Client: What is the target, and where does the binder sit?

Consultant: It is a YlbF family regulator from Gemmatimonadota, possibly just one domain. The binder, a nanobody, sits on a mostly helical site that mixes hydrophobic and charged side chains. All structures and binding effects here are computed, not measured.

Client: These are the sequences, each numbered sequentially rather than by an antibody scheme.

Target: MEMSDRDRIFERASEVGRLISQTAEYSYLRSAMRDIDGDEEARTRLDSIRELQEKLIGFLEREEEPPEDLRSELGRLSEEMQTSMRYQSLISAQANFDKLMERVHQSIAEGVKTGEQSRIILPT

Starting binder: QVQLVESGGGLVQVGGSLRLSCVVSGSDIGGGILGWYRQAPGKRREMVADIFPFGITIYAGSVKGRFTISRDNAKKTSYLQMNNVKPEDTGVYYCRLSSDPSYWGQGTQVTVSS

Folding the sequences together gives this model.
């Protein structure tokens, strides 16, 4: 039974996913995530940082200066992250993996564009 | 004695780019918040951007997507990269180091001309 064109697309996408899982970027990200997942205090601190950052952004979007006590608290939590290899590893690993995924999406978009250009070029 | 010295200000055309620097002396900056503020004539000082330890950033809505704050702890320096500048970006730009107490620079003038 021959595979449909849609089936071939999904098969190729699965192959891309398997290849992505074999990259150093993915491996480092998984390791960093496991280190954080094994530390409830670390996870809670990261969540608090994100929540505080969103609060401060909210003030700035309203053209208000953020309260100094909230700004100082984010500063304190951020300093704790800066001294932690675990947090630094997670942020670096996430950034590298995001760059890889962006490149993958760009390659897919370029492939679609190349296929459309071939149709456009054909004489009428 | 802690001193903050801004540089890089000047005249820039609308839509242009400018990079401000703030060099800190007399203190380590690694645990502090580095900020940029600005004041236009007749207006109150407003926050432009903060960069926290670990590199977390926040921006005023009016500059988000156009300005980028960064820090180099080894050089004790904060940078503000200003892209796609607008007339409303005109003002005196001050850097701030938030430790205990906070320290301010003398300011550097940025003028956006059409």

Each step mutates the incumbent, the best binder so far. Is p.Phe54Met harmful or helpful to the complex?

Consultant: Very harmful, as predicted. In the binder's CDR2, Phe54 rests against the target's Met81, Gln82, Tyr87, Gln88 and Ile91. Methionine is also hydrophobic, yet the variant finds no reliable placement, and the contacts don't say why.

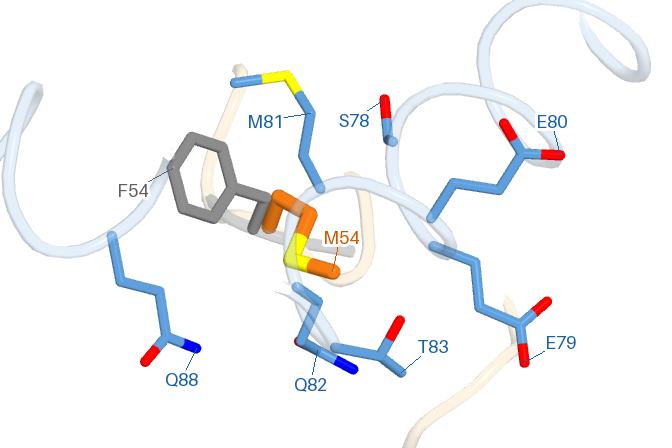
Mutation p.Phe54Met overlaid on the earlier pose near target Met81, Gln82 and Gln88, with the old side chain gray, the new orange and the target blue. These views use one predicted model apiece and draw its polar contacts as dashes; the description keeps to bonds found in a majority of the models.

Client: Would p.Ser98Thr help or hurt the interaction?

Consultant: The prediction is that it hurts badly. Ser98 in CDR3 hydrogen-bonds to the target's Arg71. Threonine keeps the hydroxyl, but no dependable pose emerges; perhaps its extra methyl crowds the loop.

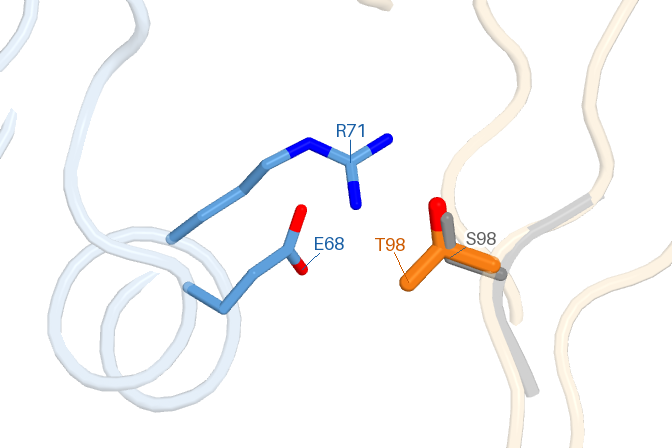
Mutation p.Ser98Thr overlaid on the earlier pose, near target Glu68 and Arg71.

Client: Assuming the p.Ile56Ala variant were built, would it beat the incumbent?

Consultant: Probably not; it is expected to fall far short. The binder's Ile56, in CDR2, lies against target Gln53 and Leu74. Alanine likely leaves a gap there, and the docking becomes uncertain.

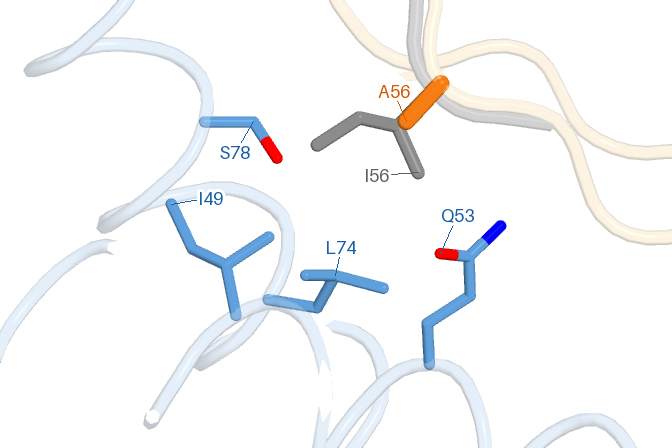
Mutation p.Ile56Ala overlaid on the earlier pose, near target Gln53 and Leu74.

Client: Explain what p.Ser99Gly does to binding.

Consultant: It enhances predicted binding, so this variant becomes the incumbent. Neither residue at this CDR3 position holds a steady contact with the target, and the binder's Ser98 even loses its hydrogen bond to target Arg71. Glycine may let the loop relax, but the contacts don't explain the gain.

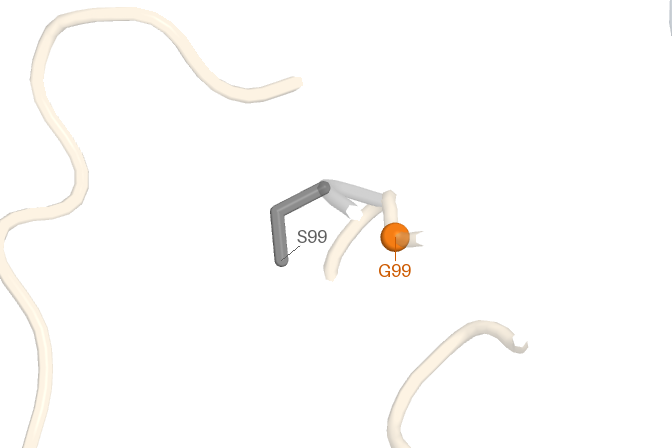
Mutation p.Ser99Gly, with no target residue close enough to draw.

Client: Is p.Phe54His harmful or helpful?

Consultant: Strongly harmful in the model. The binder's Phe54 now touches target Ser78 as well as its earlier partners, including Met81, Tyr87 and Ile91. Histidine yields no trustworthy pose, possibly because its ring is too polar for that patch.

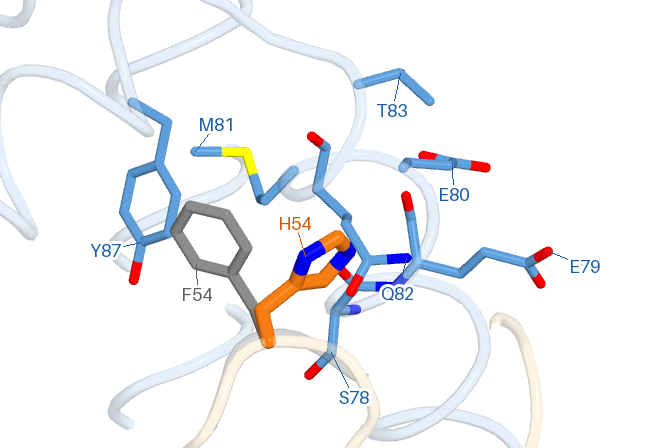
Mutation p.Phe54His overlaid on the earlier pose, near target Met81, Gln82 and Tyr87.

Client: Would p.Ile58Asp help or hurt?

Consultant: It is predicted to hurt greatly. Ile58 in CDR2 nestles against the target's Leu56, Ile57 and Leu60. Aspartate would bury a charge among those oily side chains, which plausibly explains why no convincing complex forms.

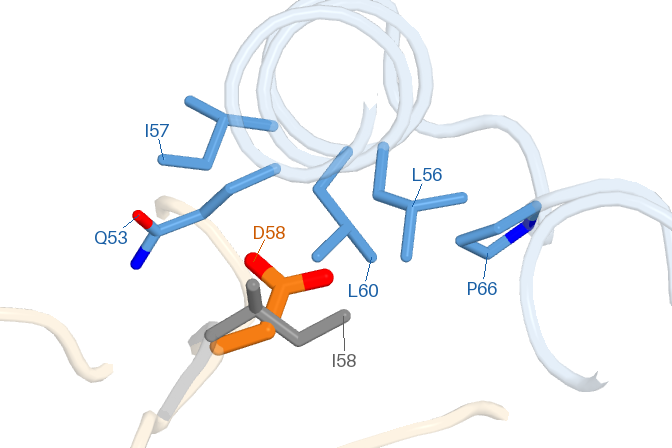
Mutation p.Ile58Asp overlaid on the earlier pose, near target Leu56, Ile57 and Leu60.

Client: If p.Pro53Phe were built, would it outdo the incumbent?

Consultant: Probably not; its predicted binding is far poorer. The binder's Pro53, in CDR2, sits against target Ser78 and Glu79. Phenylalanine adds bulk and removes proline's backbone restraint, and either could account for the unresolved pose.

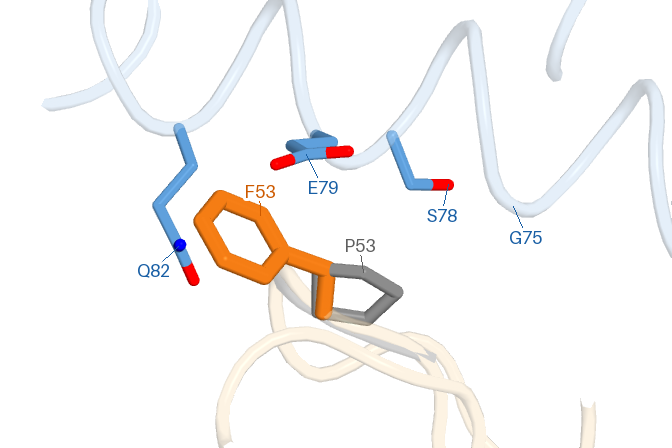
Mutation p.Pro53Phe overlaid on the earlier pose, near target Ser78, Glu79 and Gln82.

Client: Explain what p.Ile33Leu does.

Consultant: It severely impairs modelled binding. Ile33 in CDR1 presses against the target's Arg71 and Gly75. Leucine is the same size but branches farther out, and it gives no settled placement, suggesting that shape matters here.

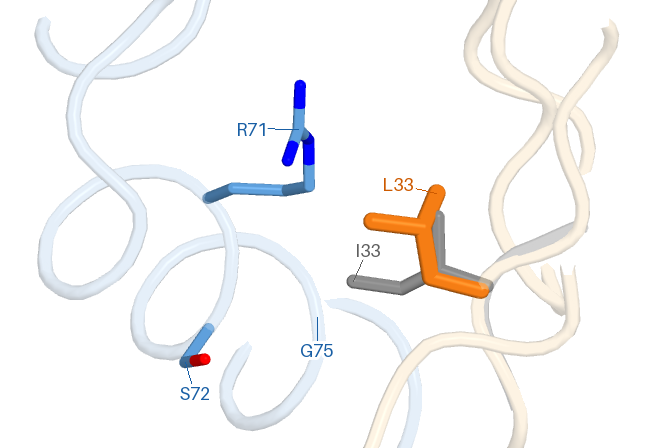
Mutation p.Ile33Leu overlaid on the earlier pose, near target Arg71 and Gly75.

Client: Is p.Ile33Val harmful or helpful?

Consultant: Very harmful, by the prediction. Valine keeps isoleucine's branching but is a carbon shorter. It only grazes target Arg71 and Gly75, and the binder shifts position. With the leucine result, this implies that both reach and shape count.

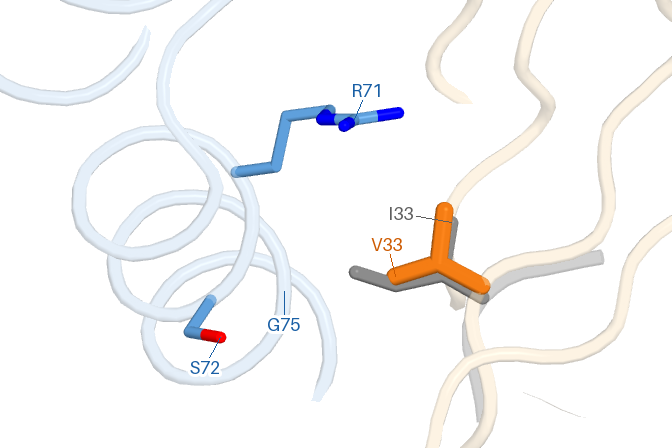
Mutation p.Ile33Val, near target Arg71, Ser72 and Gly75.

Client: Would p.Pro53Gly help or hurt?

Consultant: It is expected to hurt. Where proline leans on target Ser78 and Glu79, glycine just brushes Ser78 and Gln82. Two hydrogen bonds also vanish: binder Gly30's backbone to target Gln82, and binder Tyr37 to target Glu65. A looser CDR2 may unsettle the wider interface.

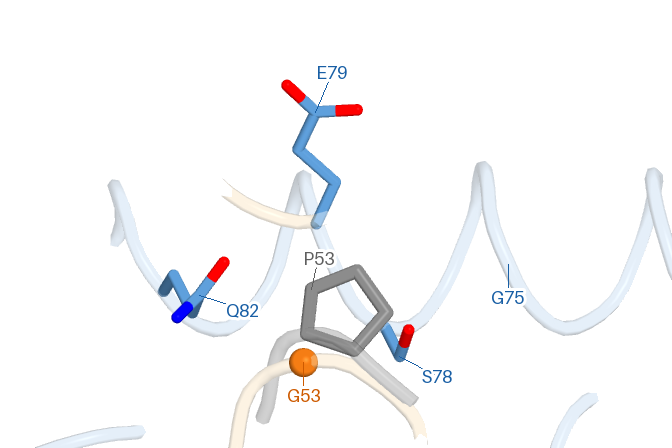
Mutation p.Pro53Gly, near target Ser78, Glu79 and Gln82.

Client: Assuming p.Phe52Tyr were built, would it beat the incumbent?

Consultant: Probably not; the model puts it far behind. Phe52 in CDR2 fits among the target's Leu56, Arg71, Leu74 and Gly75. Tyrosine gives no credible pose, perhaps because its hydroxyl finds neither room nor a partner.

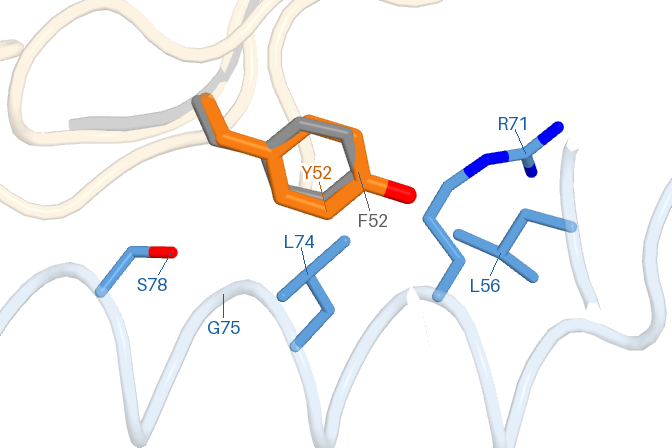
Mutation p.Phe52Tyr overlaid on the earlier pose, near target Leu56, Arg71, Leu74 and Gly75.

Client: Explain the effect of p.Arg96Leu.

Consultant: It impairs predicted binding. Arg96 in CDR3 forms a salt bridge with target Glu68 and lies against target Arg71 despite their like charges. Leucine loses the bridge and scarcely reaches Arg71. Relief from repulsion, and a restored hydrogen bond from binder Ser98 to Arg71, apparently don't compensate.

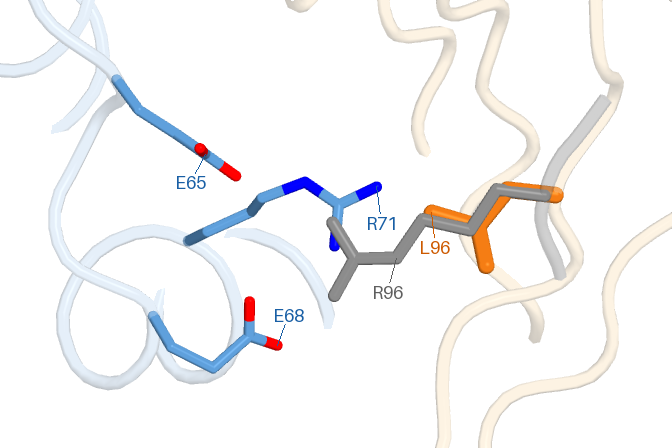
Mutation p.Arg96Leu, near target Glu65, Glu68 and Arg71.

Client: Is p.Phe54Asp harmful or helpful?

Consultant: The computed effect is very harmful. The binder's Phe54 covers target Met81, Tyr87 and Ile91, among others, whereas aspartate leaves the placement in doubt. A short, charged side chain probably suits that hydrophobic surface poorly.

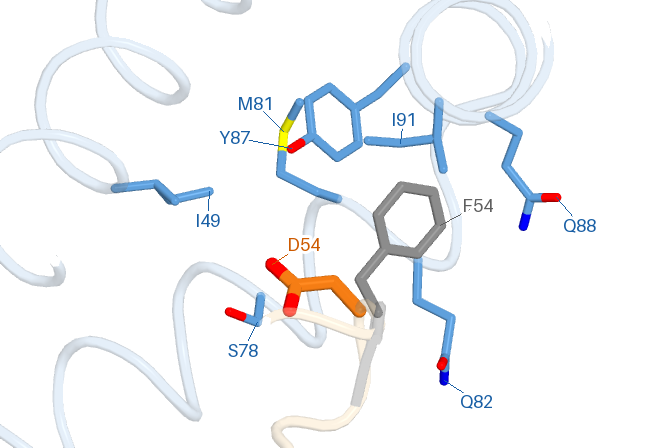
Mutation p.Phe54Asp overlaid on the earlier pose, near target Met81, Tyr87 and Ile91.

Client: Would p.Phe54Met help or hurt the present incumbent?

Consultant: It is predicted to help, and it is carried forward alongside p.Ser99Gly. Methionine keeps phenylalanine's contacts with target Ser78, Met81, Gln82 and Tyr87, gives up Gln88 and Ile91, and adds a backbone hydrogen bond to Gln82. Its flexibility may let that bond form. The same mutation fares very badly in the starting binder, which differs only at position 99, so the benefit seems to depend on context, for reasons the contacts don't reveal.

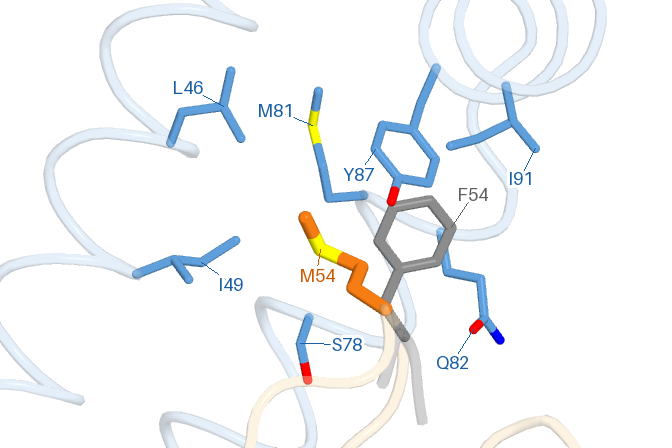
Mutation p.Phe54Met, near target Ser78, Met81, Gln82 and Tyr87.

Client: If p.Pro53His were built, would it beat the incumbent?

Consultant: Probably not; it is expected to trail by a wide margin. The binder's Pro53 now meets target Ser78, Glu79 and Gln82. Histidine, like phenylalanine, produces no firm pose. Since glycine also loses ground, the spot seems to prefer something compact and rigid.

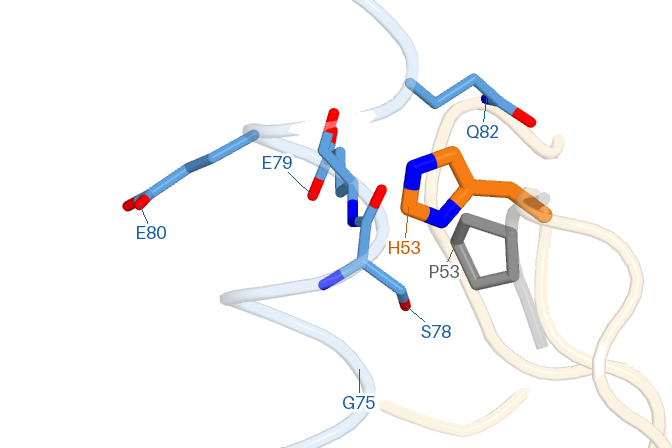
Mutation p.Pro53His overlaid on the earlier pose, near target Ser78, Glu79 and Gln82.

Client: Explain what p.Asp50Trp does to binding.

Consultant: It sharply impairs binding in the model. Asp50 in CDR2 touches target Arg71 and forms a salt bridge with it. Tryptophan removes the charge and adds a large ring, and either change might explain why no stable arrangement appears.

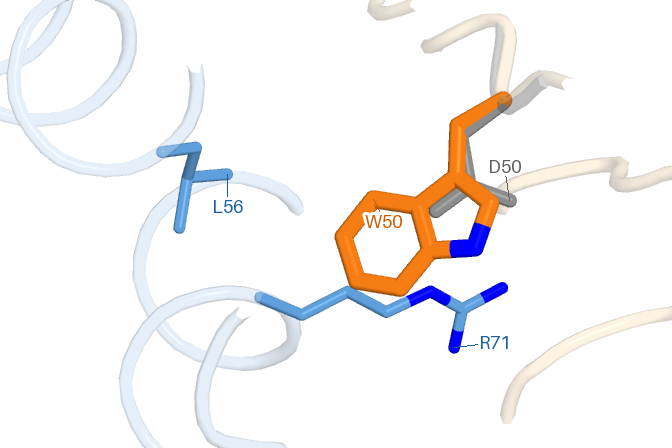
Mutation p.Asp50Trp overlaid on the earlier pose, near target Leu56 and Arg71.

Client: Is p.Gly31Leu harmful or helpful?

Consultant: Highly harmful, as computed. Gly31 in CDR1 only skims the target's Glu79, and with leucine the binder can't be placed reliably. The loop may need glycine's backbone freedom, or lack room for a side chain.

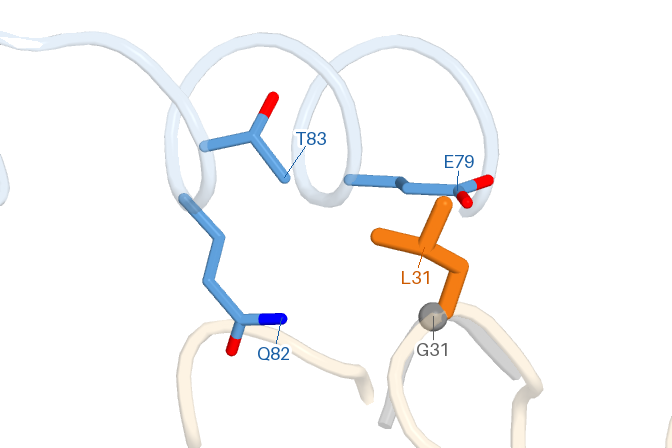
Mutation p.Gly31Leu overlaid on the earlier pose, near target Glu79, Gln82 and Thr83.

Client: Which design is best overall?

Consultant: The one carrying p.Phe54Met + p.Ser99Gly. Its predicted binding is far better than the starting binder's, though confidence in its interface is only moderate.

Its sequence is: QVQLVESGGGLVQVGGSLRLSCVVSGSDIGGGILGWYRQAPGKRREMVADIFPMGITIYAGSVKGRFTISRDNAKKTSYLQMNNVKPEDTGVYYCRLSGDPSYWGQGTQVTVSS

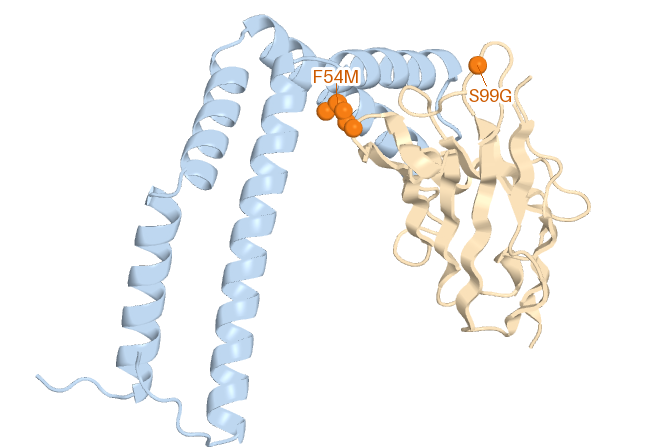
The whole final complex, with the target pale blue, the binder pale orange and the p.Phe54Met + p.Ser99Gly changes as orange spheres.

Client: So what does this target want from a binder?

Consultant: The predictions favor closely fitted hydrophobic side chains, mostly from CDR2. Binder Phe52 and Ile33 cover the target around Arg71 and Gly75, binder Ile56 meets target Gln53, and binder Ile58 covers target Leu56, Ile57 and Leu60. Against the target's stretch from Ser78 to Tyr87, they favor a rigid proline at binder position 53 and a nonpolar residue at 54, with methionine ahead only when position 99 is glycine.

They also favor two salt bridges: binder Asp50 to target Arg71, and binder Arg96 to target Glu68. Backbone hydrogen bonds join binder Gly30, Thr57 and framework Met47 to target Gln82, Gln53 and Glu65 respectively, though no step mutates those positions.

In the binder, the predictions argue against charge at 54 or 58, histidine at 54, added bulk at 31, 50 or 53, and trimming 33, 53 or 56. Even mild swaps, such as leucine at 33, tyrosine at 52 or threonine at 98, are expected to cost a great deal.